Scientist: What surface of the target does the binder cover?

Colleague: A largely hydrophobic helix face, the exposed edge of a neighbouring strand, and the loop that follows it, all on a putative pterin-4-alpha-carbinolamine dehydratase from Betaproteobacteria. Every structure and binding effect we discuss is computed, not measured.

Scientist: Here is the target sequence: MAQDTQTNTSAAPPRTALSATQLIANLAKVEGWKLHGDGADIAIEKTYHFDNFLKTMSFVNAVAYLAEQQDHHPELLVTYGTCSVRFNTHDVQGVSRSDFECAALVDALAQR

And here is the starting design, an 86-residue minibinder: RREPERVHRFTLSLGAGRDVLVNLRQPLDEDGEPIEDEDGNPYFEVEVPEGYIDDPDREISEEEREELQREAARRLQRLFARARAQ

Co-folded model of the target and the binder:
């Protein structure tokens, strides 16, 4: 890769893929999130558990609202009592800071 | 006295429902930065101390655990190499 340095720090900067070191360091700091996939499909993912489908879907709807607010949308896999939330940044074929920012926001929702 | 190291503990999905806990150990230089090889890749060691964490009732052999450890190491080697090349 040429010396194409990303210096934009505005509220809506172009997203860049985290380095492998940054990705692992950030992943180690967020409890329950796992590294998923490889190559361009690399992502972070966490599965949340609920007592029943209504509570599961309440969480799913809260995540949907959050994703619209952030303009950054996860993949969701929903079962009776679980919701798996997977973030990556397809534009950069990797995981970006936005993915971890959204992960933290989803964790905050789950605590409610 | 051993050289200092940084340990990252995280979950890695190896695909097909194979989630494992990884201890990634990176030796550090005297400035606290990861020691790198000639290609700029950090040296690291990978340990997978347990079986699949998403199915705690699944028993695995020591041979399978060691294979998971080797697979995790290969996956992480690709991660570090790919990020630098991209």
């Amino acid at each position: 890769m040429a010396q194409d340095t990303q210096t934009n720090t505005s509220a809506a900067p172009p997203r860049t893929a985290l380095s492998a070191t940054q990705l692992i360091a950030n992943l180690a700091k967020v409890e329950g999130w796992k590294l998923h996939g490889d190559g361009a499909d690399i992502a972070i993912e966490k599965t949340y558990h609920f007592d029943n489908f209504l509570k599961t879907m309440s969480f799913v709807n809260a995540v949907a609202y959050l994703a619209e607010q952030q303009d950054h949308h996860p993949e969701l896999l929903v079962t009776y009592g679980t919701c798996s939330v997977r973030f990556n940044t397809h534009d950069v074929q990797g995981v970006s800071r936005s993915d971890f920012e959204c992960a933290a926001l989803v964790d905050a929702l789950a605590q409610r | 006295r051993r050289e200092p190291e940084r340990v990252h503990r995280f979950t890695l999905s190896l695909g097909a429902g194979r989630d494992v806990l990884v201890n990634l150990r990176q030796p550090l230089d005297e400035d606290g930065e990861p020691i790198e090889d000639e290609d700029g890749n950090p040296y690291f060691e990978v340990e997978v101390p347990e079986g699949y964490i998403d199915d705690p009732d699944r028993e695995i052999s020591e041979e399978e655990r060691e294979e998971l450890q080797r697979e995790a190491a290969r996956r992480l080697q690709r991660l570090f190499a790919r990020a630098r090349a991209q």

How do they fit together?

Colleague: The binder's first strand pairs with the target's, through backbone hydrogen bonds from T11 and S13 to target L35. Binder H8, F10, L79 and F80 cover the target helix around A20 and I24. Binder D19 forms a salt bridge with target K34, while binder R75 and R78 do so with target D38. Each mutant is compared with the reference, the best design so far.

Scientist: What does L12I/S13G do in the first strand?

Colleague: It is predicted to bind more tightly and becomes the reference. Isoleucine keeps position 12 against target L35. Glycine gives up serine's packing on target K34 and H36 but retains the backbone hydrogen bond, and binder L24 now reaches target I24. Isoleucine's preference for strands may help, though the two edits cannot be separated.

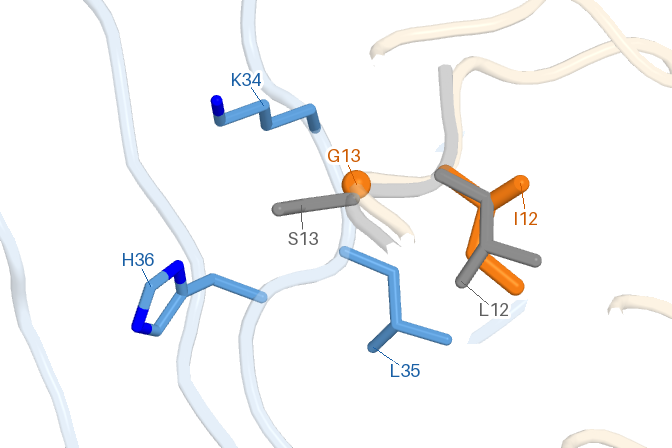
L12I/S13G beside target K34, L35 and H36, with old side chains gray, new ones orange and target residues blue. In every panel, a dashed line is a polar contact in that particular model; the text counts only contacts that most of the models share.

Scientist: With those carried forward, what about L79F/A83F in the binder's helix?

Colleague: Predicted affinity falls sharply. Binder L79 rests on target A20 and L23, and phenylalanine adds I24 and I42. Binder A83 only grazes target A20, whereas F83 lies against A20, I42 and G94. The added contacts do not explain the loss, although two large rings might be difficult to accommodate.

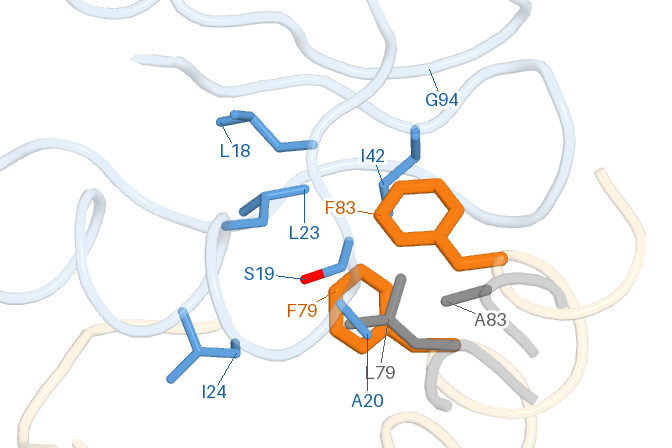
L79F/A83F with target residues including A20, L23, I24, I42 and G94.

Scientist: And F10W/D19I, one edit in each of the first two strands?

Colleague: That is predicted to be very harmful, and no reliable pose emerges. In the reference, binder F10 sits on target I24 and L27, and binder D19 pairs with target K34. Tryptophan may be too bulky for that hydrophobic patch, and isoleucine cannot form a salt bridge. Either could be responsible.

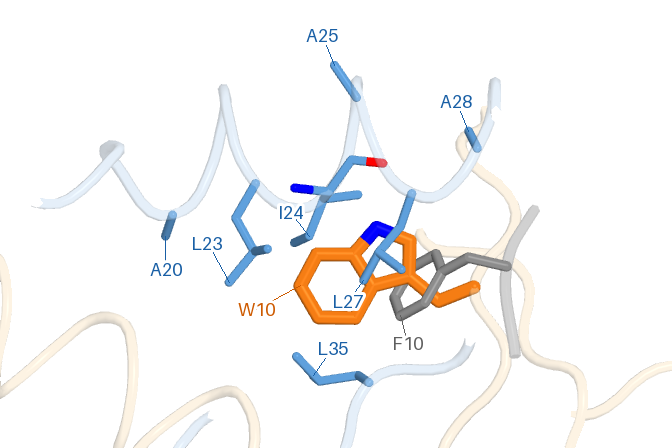
F10W laid onto the earlier design's pose, near target I24, L27 and L35.

Scientist: How does R9F/G13L fare?

Colleague: It is far inferior by the score, and its placement on the target is uncertain. Binder R9 only brushes target A28, while G13 bonds to target L35 through its backbone. Leucine might fit poorly beside the polar ends of target K34 and H36, but without a dependable structure that is conjecture.

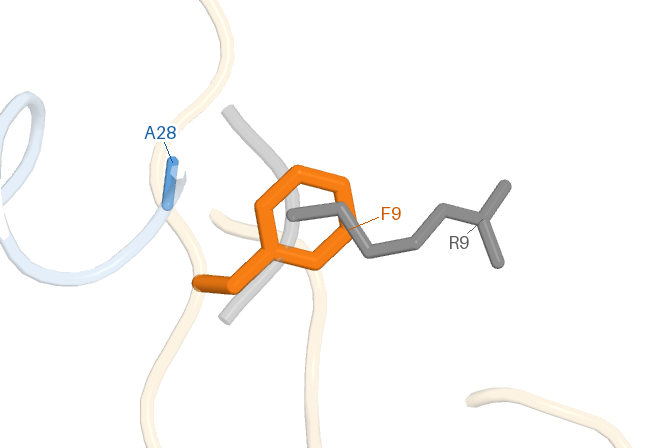
R9F laid onto the earlier design's pose, beside target A28.

Scientist: What happens with F10W/R75A?

Colleague: Predicted binding is greatly reduced, again without a trustworthy pose. Binder R75 lies against target D38, forms a salt bridge with it and hydrogen-bonds to the backbone of target G37. Alanine's methyl group can make neither polar interaction. Both F10W mutants fare badly, which casts suspicion on tryptophan, though each carries another edit.

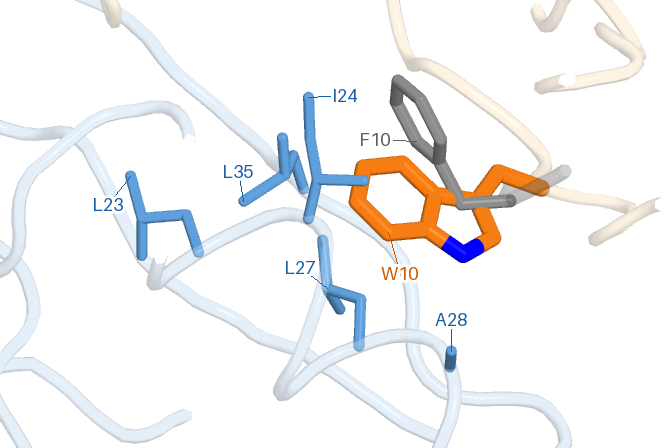
F10W with target L23, I24, L27, A28 and L35.

Scientist: What about D19K/R75Y?

Colleague: The mutant is predicted to bind much more weakly. Binder K19 still touches target K34, but like charges now meet where there was a salt bridge, and presumably repel. Binder Y75 keeps a hydrogen bond to target G37 but loses D38. Binder L79 also comes away from target A20 and L23, so the disturbance spreads beyond the edited positions.

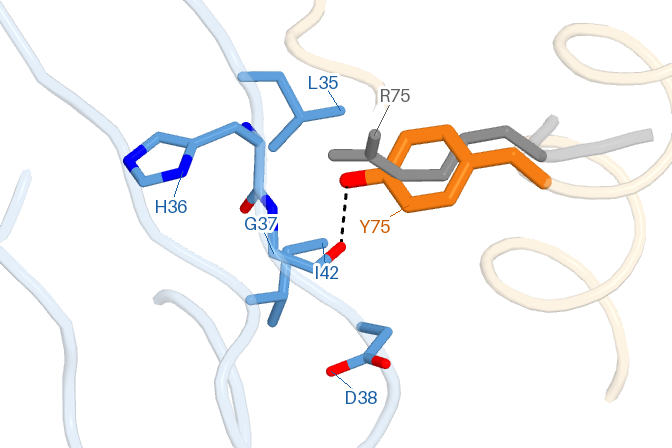
R75Y near target L35, H36, G37, D38 and I42.

Scientist: And L79F/R82S, both in the helix?

Colleague: There is a large fall in predicted affinity. This time binder F79 leaves target A20 and L23 for L35 and I42. Binder R82 lies on target G39 and hydrogen-bonds to the backbone of Q93, whereas the short serine makes no lasting contact. Binder A83 settles onto target A20, but binder L24 loses target I24, suggesting that the binder sits differently.

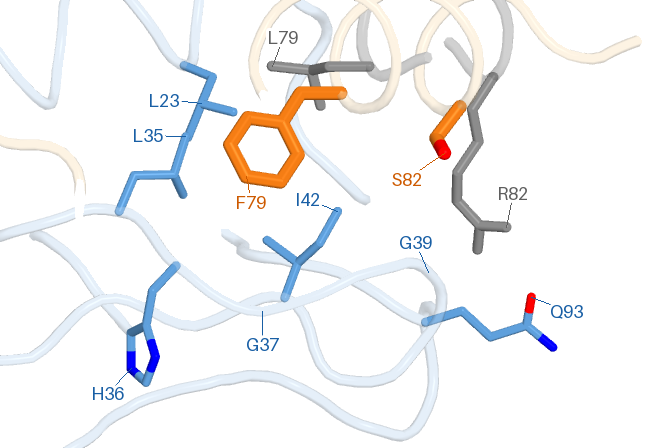
L79F/R82S with target residues including L23, L35, G39, I42 and Q93.

Scientist: What is the outcome for I12K/L79M?

Colleague: The pair is predicted to be strongly harmful, and the complex cannot be modelled with confidence. Binder I12 normally meets target L35, so lysine may put a charge in a hydrophobic spot. Methionine keeps position 79 nonpolar, though more flexible, and its share of the loss is unknown.

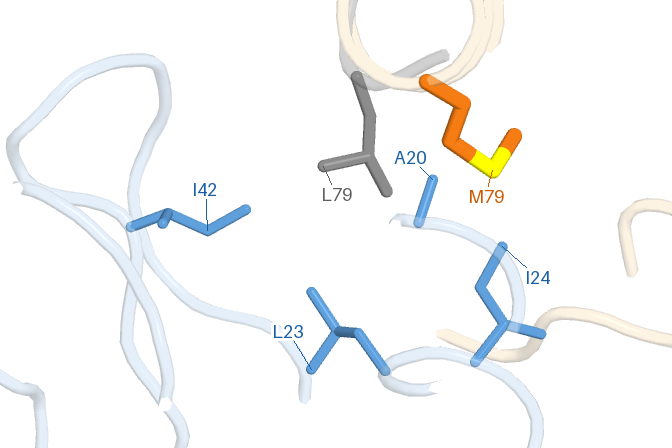
L79M laid onto the earlier design's pose, near target A20, L23, I24 and I42.

Scientist: How about F10L/A83G?

Colleague: Predicted binding is reduced. Binder L10 still touches target I24 and L27, and binder H8 gains target A28, while G83 loses alanine's faint contact with target A20. Leucine may cover the patch less fully than phenylalanine, or glycine may loosen the end of the binder's helix.

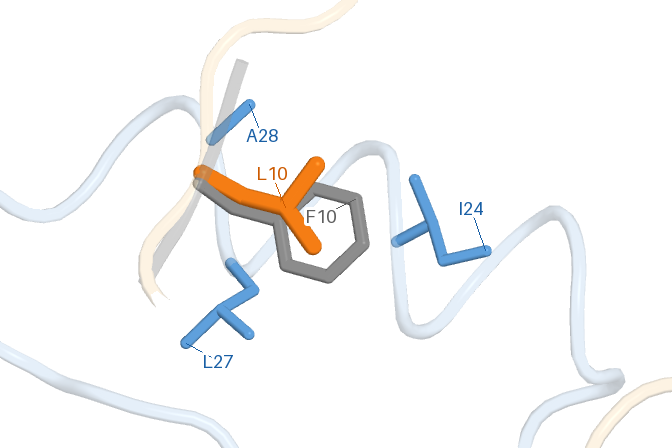
F10L beside target I24, L27 and A28.

Scientist: What does G13S/L79I give?

Colleague: A mutant predicted to bind more weakly. Serine restores packing on target K34 and keeps the backbone bond to L35. Binder I79, however, trades target A20 and L23 for L35, D38 and I42, and binder L24 loses target I24. Branching close to the backbone may suit this helical site poorly, though serine could also contribute.

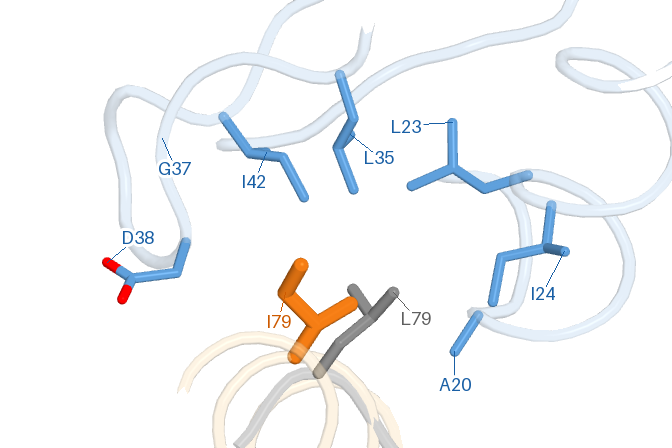
L79I with target residues including A20, L23, L35, D38 and I42.

Scientist: And R75Q/L79Y?

Colleague: By the score, it is inferior by a wide margin. Binder Q75 loses target D38 and scarcely reaches G37. Binder Y79 contacts only target I42, abandoning A20 and L23. The binder's helix thus seems to lose its hold on both the target's loop and its helix.

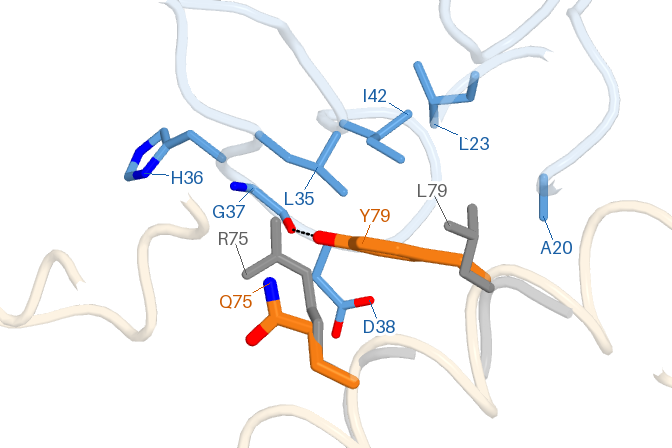
R75Q/L79Y with target residues including A20, L23, G37, D38 and I42.

Scientist: What if the pair is R75Q/F80M?

Colleague: Predicted affinity falls, though less steeply. Here binder Q75 hydrogen-bonds to the backbone of target G37, still without the salt bridge. Binder F80 rests on target A20 and I24, while methionine only skims A20, T21 and I24. Binder L24 loses target I24 too. A broad ring probably covers this surface better than a thin chain.

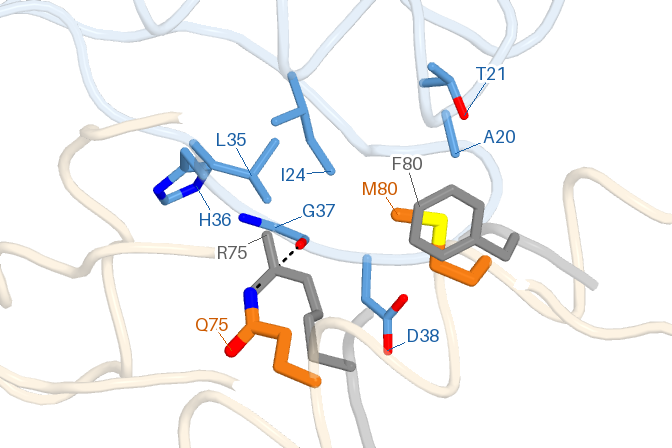
R75Q/F80M with target residues including A20, T21, I24, G37 and D38.

Scientist: How does D19K/L24F do in the second strand?

Colleague: It is predicted to bind far more weakly, with no credible pose. Lysine again replaces the acidic partner of target K34. Binder L24 touches target I24, and phenylalanine might crowd that spot. Every mutant lacking binder D19 does badly, consistent with a useful salt bridge, though none isolates it.

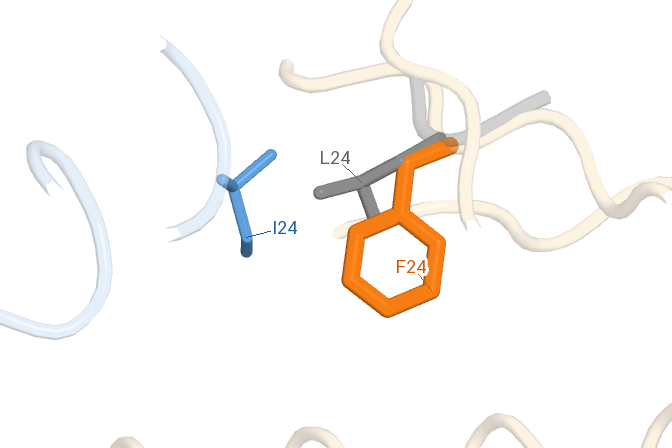
L24F laid onto the earlier design's pose, beside target I24.

Scientist: What about H8I/R78H?

Colleague: Those edits are predicted to be harmful. Binder H8 spans target I24 and A25, but isoleucine reaches only I24. Binder H78, shorter than arginine and mostly uncharged, makes just a glancing contact with target D38 in place of a salt bridge. Both losses plausibly count.

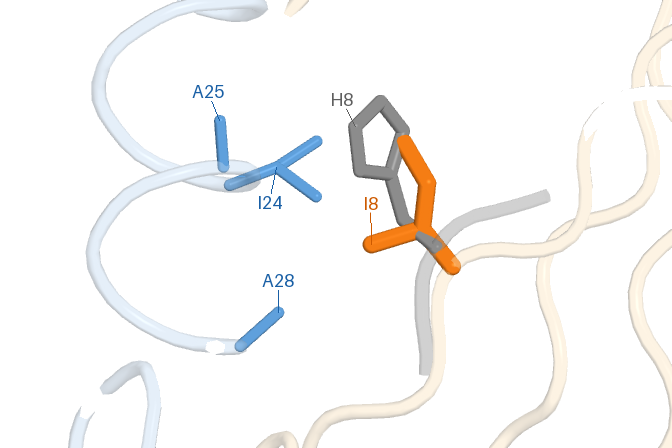
H8I near target I24, A25 and A28.

Scientist: And L24W/R75H?

Colleague: That mutant is inferior by the score. Binder W24 touches target I24 as leucine does, so the bulk brings no new partner. Binder H75 keeps the hydrogen bond to target G37 but loses D38. Binder H8 gains target A28 while binder I12 loses target L35, hinting at a shift in the first strand.

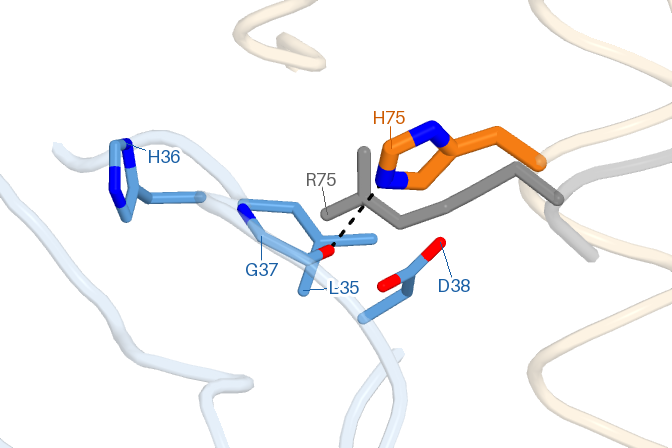
R75H beside target L35, H36, G37 and D38.

Scientist: What does G13D/R75K do?

Colleague: Predicted binding is improved, and this becomes the reference. Binder D13 keeps the backbone bond to target L35 and lies against K34 and H36, adding a salt bridge to the lysine and a hydrogen bond to the histidine. Binder K75 retains the bond to target G37 and packs against L35, but gives up D38. So that salt bridge from position 75 is dispensable in this combination. Aspartate's new interactions are a plausible source of the gain, but neither edit appears alone.

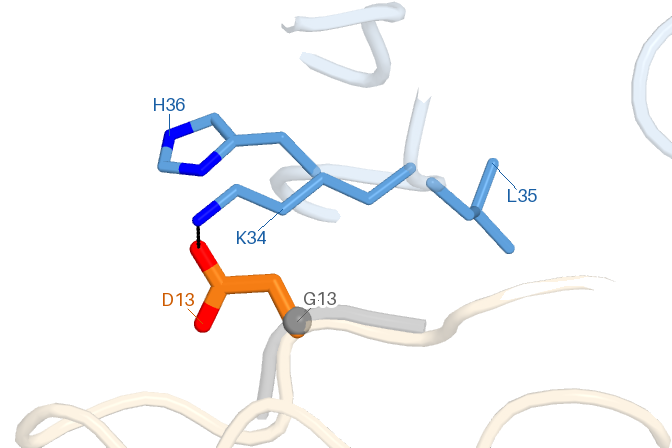
G13D beside target K34, L35 and H36.

Scientist: Which design is best overall?

Colleague: That one, carrying L12I/S13D/R75K relative to the start. It is predicted to bind much more tightly than the starting design, and its modelled interface is confident. Its sequence is: RREPERVHRFTIDLGAGRDVLVNLRQPLDEDGEPIEDEDGNPYFEVEVPEGYIDDPDREISEEEREELQREAARKLQRLFARARAQ

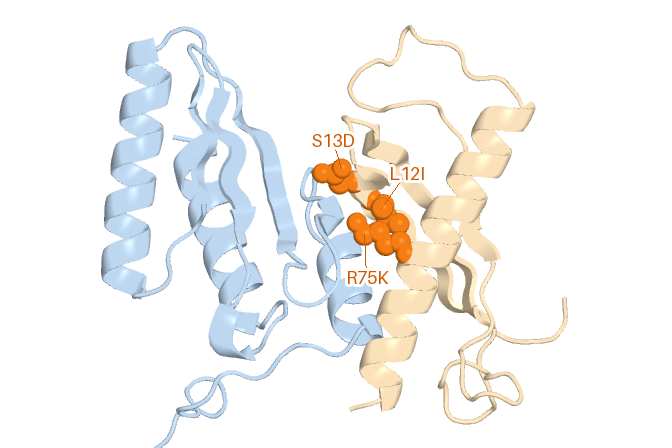
The whole final complex, with the target pale blue, the binder pale orange and side chains that differ from the start as orange spheres.

Scientist: So what does this target want from a binder?

Colleague: The predictions favor a strand paired with target L35 through the backbones of binder positions 11 and 13, with a nonpolar residue between them. They favor aspartates at binder 13 and 19 around target K34. Facing the target's loop, they favor long, positive side chains: binder K75 at the G37 backbone, R78 at D38 and R82 over G39. Against the target's helix, they favor binder H8, F10, L24, L79 and F80, with leucine at 79 retained over every alternative tried.

They disfavor extra aromatic bulk at binder 10, 24 and 79, lysine at 12 or 19, and uncharged replacements at 75 and 78. Because every mutant pairs two edits, these preferences remain inferences about individual positions.